The starting design is a 116-residue nanobody (VHH) modelled against a NIPSNAP family protein from Actinomycetes, where it sits across a helix and the loop that follows. All structures and binding outcomes here are computed, not measured.

Target sequence: MITCVVDYTIDAAKVAEFERFAQRWIELVNEHGGTHHGYFLPSEGASDKALALFSFPSLAAYEEYRQLFGVHPDFVAADKIRDDSGCVLRYERSFMRPLLPD

Starting nanobody: QVQLQESGGGLVQAGGSLRLSCAASGNSLSIAGAGWYRQAPGKEREFVAGILKSSTYYADSVKGRFTISRDNAKNTVYLQMNSLKPEDTAVYYCAANLTGDFTSYWGQGTQVTVSS

Folding the sequences together gives this model.
């Protein structure tokens, strides 16, 4: 199992728009072969940082999932939330081996 | 260098047909998934059709009139456009995801003009 960690820098004035974007992507990951562990939004400290974690059985499974981007209408619609609002300023993806509590 | 090349655009009368092609060239990997988008002047780019393996997807405005297909041997995706209307006038773009690559690629676009 591999976990994708996405580190977002968001527009602090558009957290509500980012939440709508995040809700859609939680659903899409869960519907299309992944397990979403959630989004983590600003609370105390930095006002413009967010984190998302989701897992796939392998990088190969993630590659198959990536083939939906820009092709499947639900994925196109989810990206439009970000693109229309400008809520995501930048992001960085990392793929990590999970170590979860018993 | 990977390039997507659209072809088959042109001028056609309302009710007519065109077939667009999108071929990957260069040292390109196989097309895994692909989509067609269009943009009319002064409007946002919109999704038209998508294909992944055997699954196809269509915007409501083109269902029943347009058919997306692929030829894996030629590494090419097609858009058959029938019963064309003046509102289908736009620049049509191909986008594709290639096997083993996490980057999506776009073509330069091909003009489709439907006269009344």
């Amino acid at each position: 199992m591999i976990t994708c960690v996405v580190d977002y820098t968001i527009d602090a004035a558009k957290v509500a728009e980012f939440e709508r974007f995040a809700q859609r992507w939680i659903e899409l990951v869960n519907e299309h072969g992944g397990t979403h562990h959630g989004y983590f939004l600003p609370s105390e400290g930095a006002s413009d940082k967010a984190l998302a974690l989701f897992s796939f059985p392998s990088l190969a499974a993630y590659e198959e999932y990536r083939q939906l981007f820009g092709v499947h209408p639900d994925f196109v619609a989810a990206d439009k939330i970000r693109d229309d609002s400008g809520c995501v300023l930048r992001y960085e993806r990392s793929f990590m081996r999970p170590l979860l509590p018993d | 260098q990977v390039q997507l090349q659209e072809s088959g655009g042109g001028l056609v009368q309302a009710g007519g047909s065109l077939r667009l092609s999108c071929a990957a060239s260069g040292n390109s990997l196989s097309i895994a998934g692909a989509g067609w988008y269009r943009q009319a002047p002064g409007k946002e780019r919109e999704f038209v059709a998508g294909i992944l393996k055997s699954s196809t997807y269509y915007a409501d405005s083109v269902k029943g009139r347009f058919t997306i297909s692929r030829d894996n041997a030629k590494n090419t995706v097609y858009l058959q456009m029938n019963s064309l209307k003046p509102e289908d006038t736009a620049v049509y773009y191909c986008a594709a995801n290639l096997t083993g690559d996490f980057t999506s690629y776009w073509g330069q676009g091909t003009q489709v003009t439907v006269s009344s």

Numbering is sequential along each chain and follows no antibody scheme. The nanobody's CDR3 meets the target helix at Glu63, Arg66 and Gln67, while CDR2 covers the target's Gln67, Leu68 and the Val71–Pro73 stretch. In the framework, Phe47 rests on the target's Val71, Pro73 and Val76, and Tyr37 hydrogen-bonds to the backbone of its Gly70. Framework Glu44 forms a salt bridge with the target's Lys80 but also lies near its like-charged Asp84.

Each design is compared with the template, the best design so far, and its substitutions are carried forward only if it does better.

## Design 1: positions 57 and 102

In p.Tyr57Val/p.Phe102Leu, two aromatic rings become aliphatic side chains. CDR2 Tyr57 lies against the target's Val71, His72 and Pro73, while CDR3 Phe102 contacts its Glu63 and makes a backbone hydrogen bond to its Arg66. Predicted binding is reduced. No reliable pose emerges, perhaps because smaller side chains cover too little surface, though either substitution could be responsible.

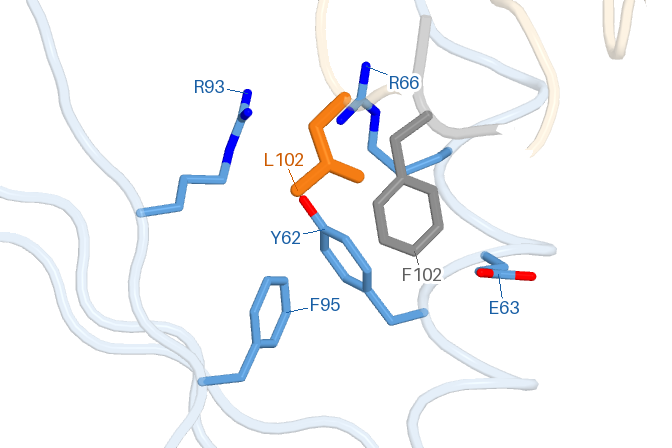
The p.Phe102Leu site with target Tyr62, Glu63, Arg66 and Phe95; close-ups show the old side chain in gray, the new in orange and target residues in blue. Only one of the repeated predictions is pictured each time, with dashes for its possible hydrogen bonds; the text goes by what most predictions agree on, which may be fewer bonds.

## Design 2: position 52

The substitution p.Leu52Tyr replaces a CDR2 leucine that rests on the target's Gln67 and Leu68. Predicted binding is greatly improved, and this design becomes the template. Tyr52 keeps those contacts and hydrogen-bonds to the backbone of the target's Glu64, while binder Asn97 gains a hydrogen bond to target Arg66. Tyrosine probably suits this partly polar helix face by combining a broad ring with a hydroxyl at its tip.

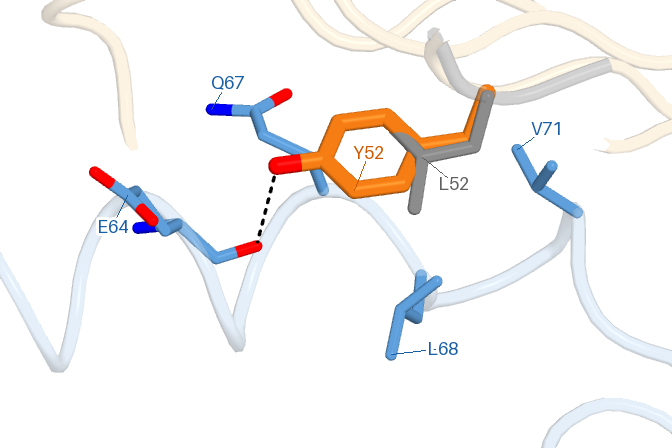
The p.Leu52Tyr site with target Glu64, Gln67, Leu68 and Val71.

## Design 3: position 98

CDR3 Leu98, which only grazes the target's Gln67, turns polar in p.Leu98Gln. The change is predicted to be very harmful. Gln98 is just as peripheral, but binder Asn97 and Ser104 lose their hydrogen bonds to target Arg66, and Asn97 its packing against Gln67. Binder Phe102 gains contact with that arginine. Leucine may therefore help by holding CDR3 in shape.

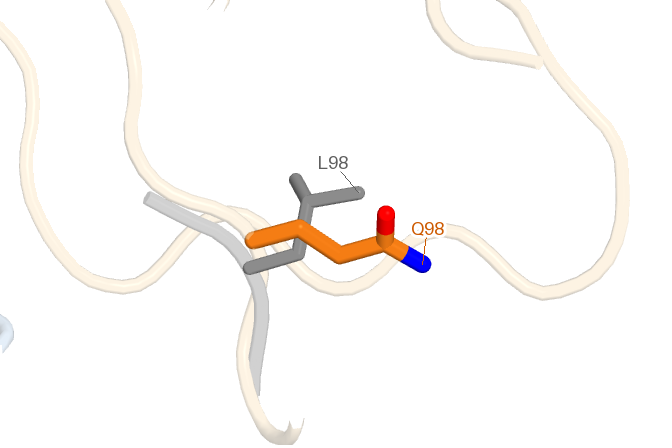
The p.Leu98Gln site, with no target residue near enough to draw.

## Design 4: position 98

With p.Leu98Phe, the same leucine at the fringe of target Gln67 gives way to a larger hydrophobic residue. Predicted binding is reduced. Phe98 merely brushes the target's Glu63 and Gln67, and binder Phe102 loses the contact it makes with target Phe95 in the template. Hydrophobicity alone seems insufficient, so leucine's shape may matter too.

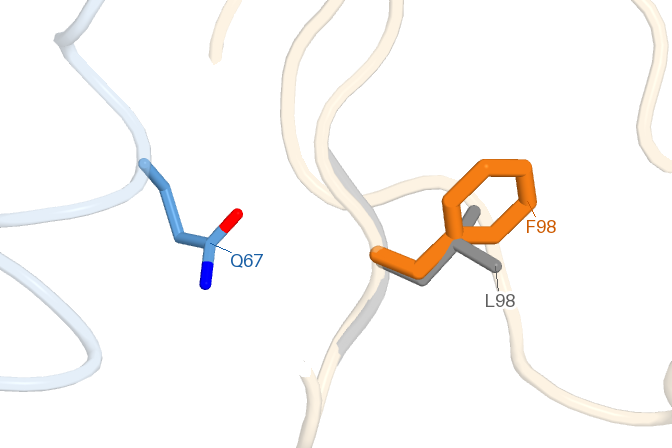
The p.Leu98Phe site with target Gln67.

## Design 5: positions 52 and 103

The pair p.Tyr52Lys/p.Thr103Ile replaces the tyrosine bonded to the target's Glu64 backbone and a CDR3 threonine that skims its Arg66. Together they are predicted to be harmful. Lys52 forms a salt bridge with target Glu64 and still lies along Gln67 and Leu68, while Ile103 stays marginal. A flexible lysine may be a poor stand-in for the ring despite its favorable charge, but the isoleucine could also contribute.

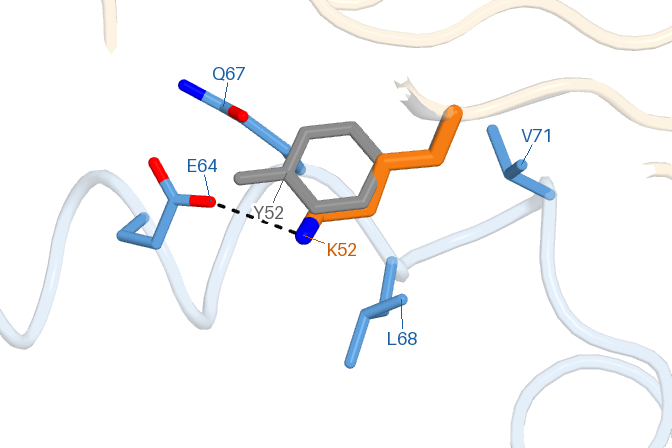
The p.Tyr52Lys site with target Glu64, Gln67, Leu68 and Val71.

## Design 6: position 100

CDR3 Gly100 makes a backbone hydrogen bond to the target's Glu63, and p.Gly100Pro alters that backbone. Predicted binding is sharply reduced, and the complex cannot be placed with confidence. Proline lacks an amide hydrogen and restricts backbone angles, so it plausibly disrupts both the bond and the loop's turn.

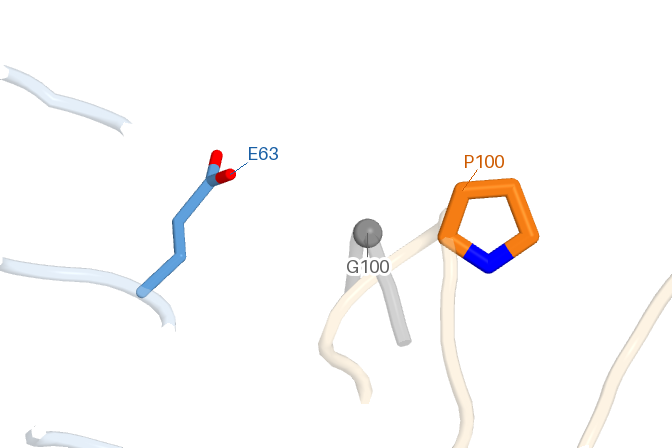
The p.Gly100Pro site with target Glu63.

## Design 7: positions 32 and 52

In p.Ala32Val/p.Tyr52Phe, a CDR1 alanine touching target Gln67 grows, and the tyrosine bonded to target Glu64 loses its hydroxyl. The combination is predicted to be very harmful. Both new residues retain the packing, but the Glu64 bond is gone and binder Phe102 parts from target Phe95. The missing hydroxyl is a plausible cause, as is crowding by valine.

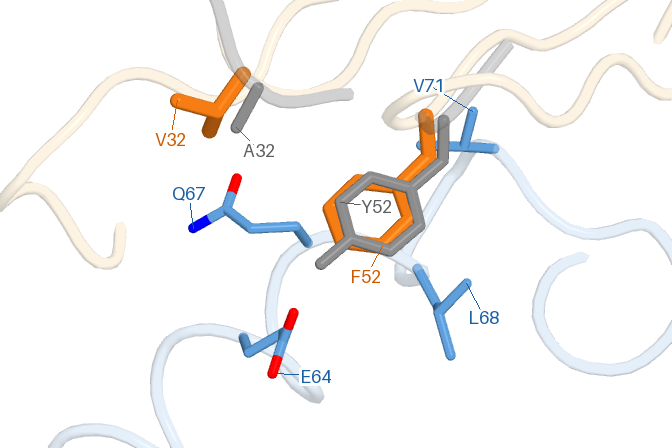
The p.Ala32Val/p.Tyr52Phe sites with target Glu64, Gln67, Leu68 and Val71.

## Design 8: positions 50 and 97

The substitutions p.Gly50Gln/p.Asn97Tyr enlarge two residues. CDR2 Gly50 makes only slight contact with target Val71, whereas CDR3 Asn97 hydrogen-bonds to the target's Arg66 and to the backbone of its Gln67 and Phe69. Predicted binding is much reduced, with no dependable pose. Tyrosine is unlikely to reproduce the compact amide's bonds, and glutamine may add crowding.

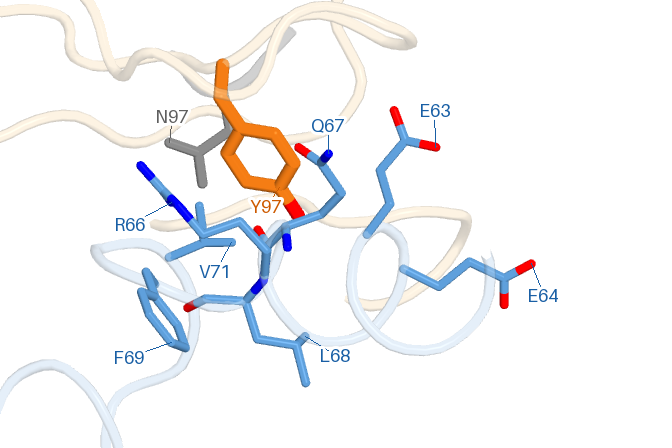
The p.Asn97Tyr variant laid onto the earlier design's pose, with target Glu63, Arg66, Gln67 and Phe69.

## Design 9: positions 99 and 104

Two CDR3 hydroxyls are removed by p.Thr99Val/p.Ser104Ala. Thr99 lightly touches the target's Glu63 and Gln67, and Ser104 hydrogen-bonds to its Arg66. The pair is predicted to be strongly harmful. Val99 remains peripheral and Ala104 makes no stable contact. Binder Asn97 also loses its Arg66 bond and Gln67 packing, and Phe102 leaves target Phe95. The polar network around the arginine appears interdependent, though neither substitution is isolated.

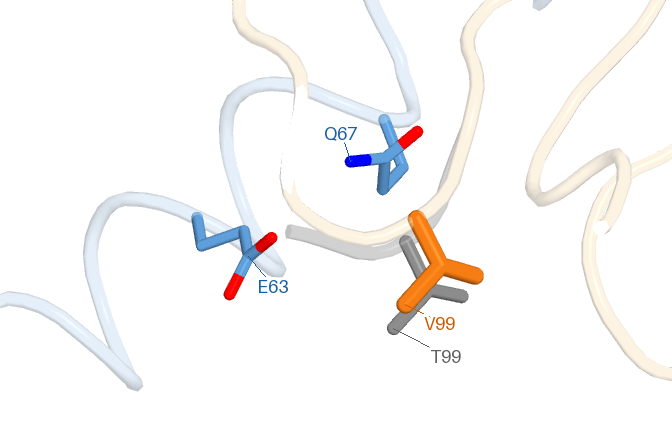
The p.Thr99Val site with target Glu63 and Gln67.

## Design 10: positions 57 and 102

A hydroxyl is removed at one site and added at another in p.Tyr57Phe/p.Phe102Tyr. Tyr57 covers the target's Val71–Pro73, and Phe102 sits against its Tyr62, Glu63 and Phe95. Predicted binding is reduced. Phe57 preserves its contacts, while Tyr102 gains a hydrogen bond to target Glu63 but loses Tyr62 and Phe95. Trading aromatic packing for a polar bond may be the cost, although position 57 cannot be excluded.

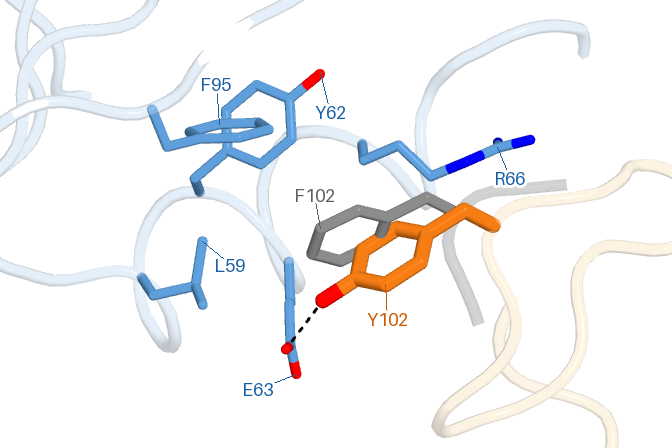
The p.Phe102Tyr site with target Leu59, Tyr62, Glu63, Arg66 and Phe95.

## Design 11: position 97

On its own, p.Asn97Gly removes the side chain that links the target's Arg66, Gln67 and Phe69. This is predicted to be very harmful, and the binding mode becomes uncertain. The amide, able to donate and accept hydrogen bonds, probably anchors CDR3 where the target helix ends. Glycine may also loosen the loop.

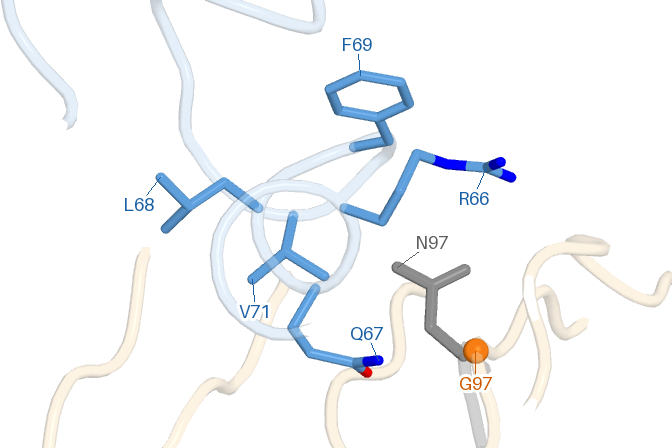
The p.Asn97Gly site with target Arg66, Gln67 and Phe69.

## Design 12: positions 34 and 97

In p.Ala34Leu/p.Asn97Leu, leucines replace a CDR1 alanine grazing target Val71 and the asparagine bonded to target Arg66, Gln67 and Phe69. Predicted binding is greatly reduced, again without a trustworthy pose. Leucine approximates asparagine's size but lacks its polar groups, which fits a need for the amide. Bulk at position 34 may contribute as well.

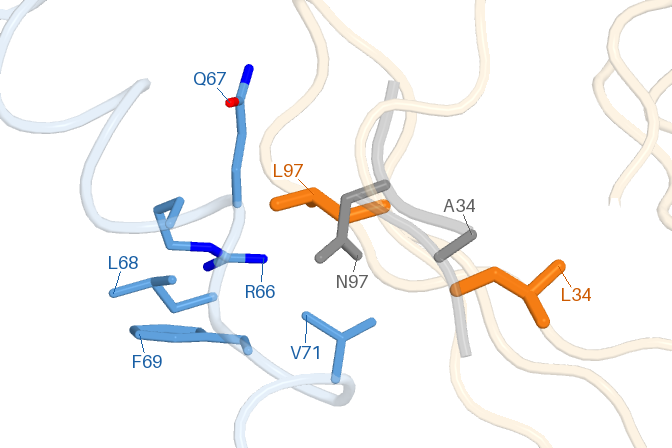
The p.Ala34Leu/p.Asn97Leu sites with target Arg66, Gln67, Phe69 and Val71.

## Design 13: positions 51 and 98

The pair p.Ile51Met/p.Leu98His changes a CDR2 residue that skims target Val71 and a CDR3 residue that skims target Gln67. It is predicted to be harmful. Both replacements stay marginal, yet binder Tyr57, Asn97 and Phe102 lose contacts with target Val71, Arg66 and Phe95, respectively. The effect looks indirect, through the shape of either loop.

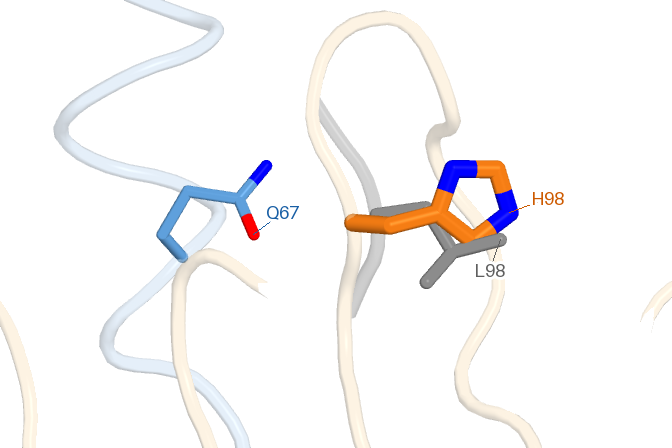
The p.Leu98His site with target Gln67.

## Design 14: positions 57 and 99

With p.Tyr57Trp/p.Thr99Arg, the ring over the target's Val71–Pro73 grows, and the threonine brushing its Glu63 and Gln67 becomes positively charged. The pair is predicted to be helpful and enters the template. Trp57 covers the same residues, Arg99 forms a salt bridge with target Glu64, and Tyr52 now hydrogen-bonds to that glutamate's side chain. Broader packing and charge complementarity are both plausible reasons, and their shares are unknown.

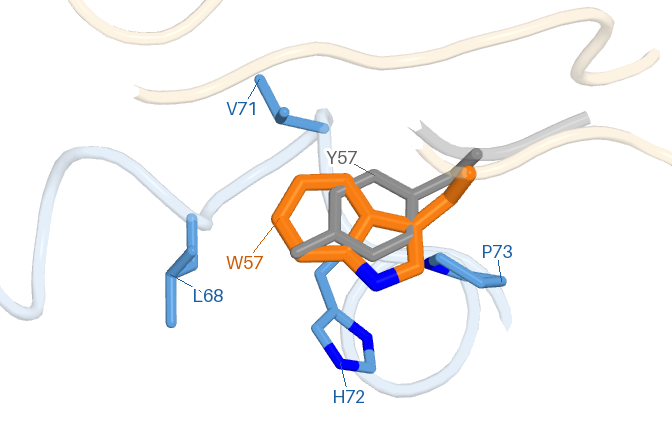
The p.Tyr57Trp site with target Leu68, Val71, His72 and Pro73.

## Design 15: positions 52 and 103

In p.Tyr52Asn/p.Thr103Asn, asparagines replace the tyrosine spanning target Glu64, Gln67 and Leu68 and the threonine near target Arg66. Predicted binding is reduced. Asn52 reaches only Gln67, and Asn103 has no lasting contact. Binder Lys53 and Ser54 gain hydrogen bonds to the helix, but Tyr37 shifts its bond from target Gly70 to Val71, and Glu44 loses target Lys80. The shorter residue at 52 may let the interface resettle less favorably, though position 103 changes too.

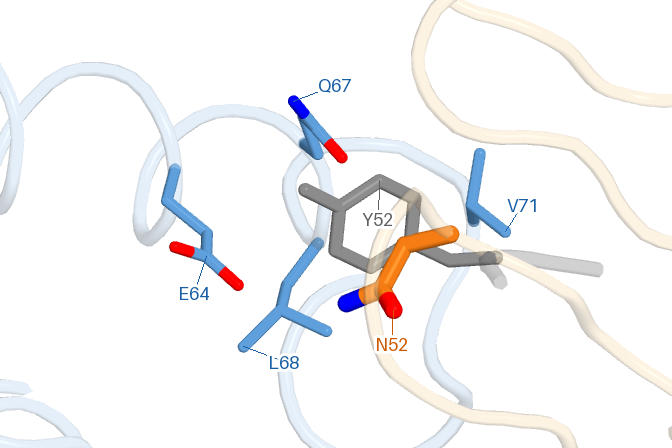
The p.Tyr52Asn site with target Glu64, Gln67, Leu68 and Val71.

## Design 16: positions 50 and 52

The substitutions p.Gly50Pro/p.Tyr52Phe affect the glycine beside target Val71 and the tyrosine bonded to target Glu64. They are predicted to be very harmful, and no convincing pose is found. Proline could distort the strand leading into CDR2, while phenylalanine cannot make the hydrogen bond; either might explain the result.

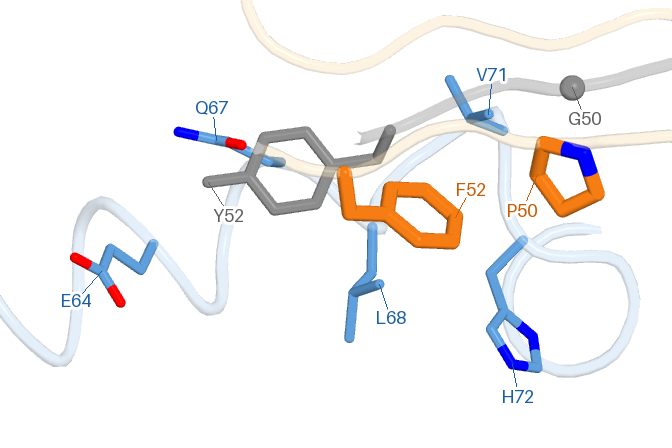
The p.Gly50Pro/p.Tyr52Phe sites with target Glu64, Gln67, Leu68, Val71 and His72.

## Design 17: position 57

The single substitution p.Trp57Ala removes the indole lying over the target's Val71, His72 and Pro73. Predicted binding is sharply reduced. Ala57 reaches only the proline, which suggests that this patch needs a large side chain to cover it.

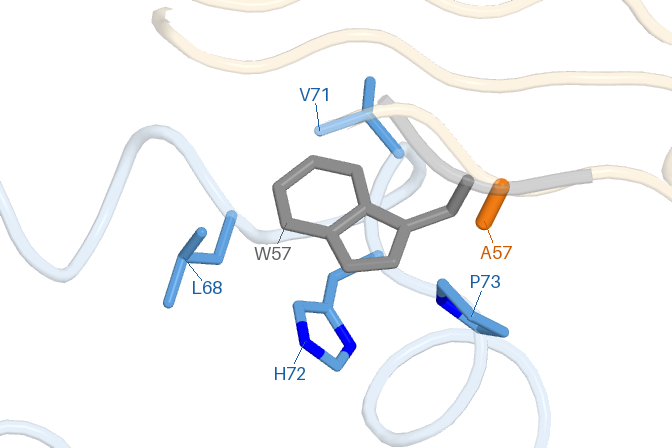
The p.Trp57Ala site with target Leu68, Val71, His72 and Pro73.

## Design 18: position 51

Binder Ile51, in glancing contact with target Val71, is shortened by p.Ile51Val. The change is predicted to be harmless but brings no gain, so the template keeps isoleucine. Val51 makes the same slight contact, and its similar branched shape probably preserves the local structure.

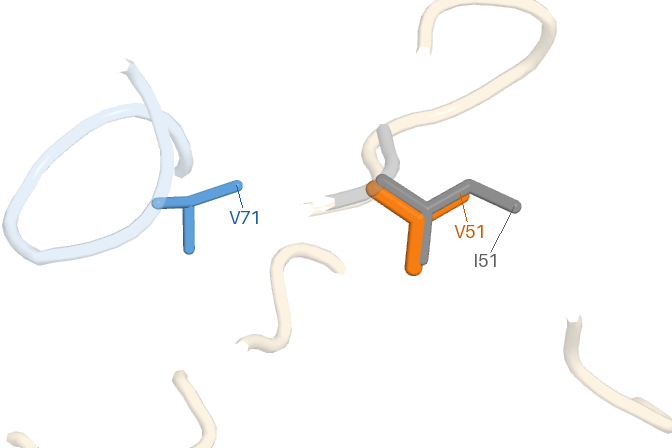
The p.Ile51Val site with target Val71.

## Design 19: position 50

In p.Gly50Tyr, a ring is added where glycine scarcely meets target Val71. Predicted binding is reduced. Tyr50 contacts the target's Leu68, Val71, His72 and Pro73, but the pose shifts: binder Phe47 loses target Val71, and Tyr37 moves its backbone bond from target Gly70 to Val71. Despite its new contacts, the ring seems to occupy space needed for the earlier fit.

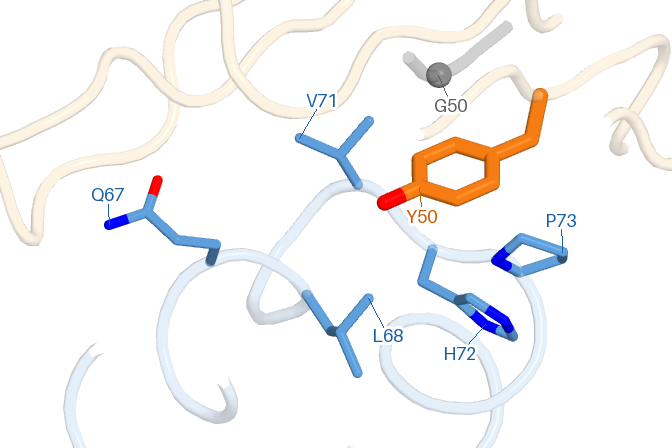
The p.Gly50Tyr site with target Gln67, Leu68, Val71, His72 and Pro73.

## The resulting nanobody

The best design overall is design 14, carrying p.Leu52Tyr/p.Tyr57Trp/p.Thr99Arg. Its predicted binding is greatly improved over the start, although confidence in the modelled interface is only moderate.

Final sequence: QVQLQESGGGLVQAGGSLRLSCAASGNSLSIAGAGWYRQAPGKEREFVAGIYKSSTWYADSVKGRFTISRDNAKNTVYLQMNSLKPEDTAVYYCAANLRGDFTSYWGQGTQVTVSS

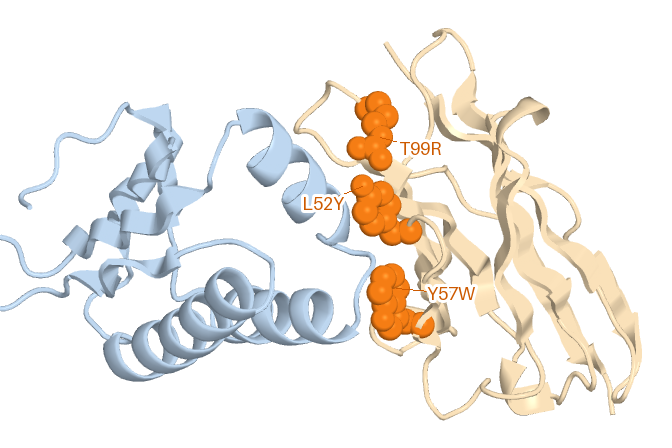
The whole final complex, with the target in pale blue, the binder in pale orange and side chains that differ from the start as orange spheres.

## What this target wants

Along the target helix, the predictions favor aromatic packing combined with well-placed polar groups. Binder Tyr52 covers target Gln67 and Leu68 while bonding to Glu64, an acid that also pairs with binder Lys53 and Arg99. Where the helix ends, they favor the amide of binder Asn97, with Ser104 sharing target Arg66. Binder Gly100 supplies a backbone bond to target Glu63, and Phe102 a nonpolar ring against target Leu59, Tyr62 and Phe95.

Over the target's Val71–Pro73, they favor a large aromatic at binder position 57, with tryptophan in the best design, and glycine at 50 to leave room. Framework Tyr37, Glu44 and Phe47 complete the modelled interface but are never varied.

The predictions argue against replacing binder Asn97, shrinking position 57, adding bulk at 50 or putting proline at 100. Stripping the hydroxyls at 52 and 104 also looks unfavorable, though that evidence comes from paired substitutions. Leu98 is best retained despite its slight contact, and a new salt bridge or extra packing is no assurance of better predicted binding if the surrounding fit suffers.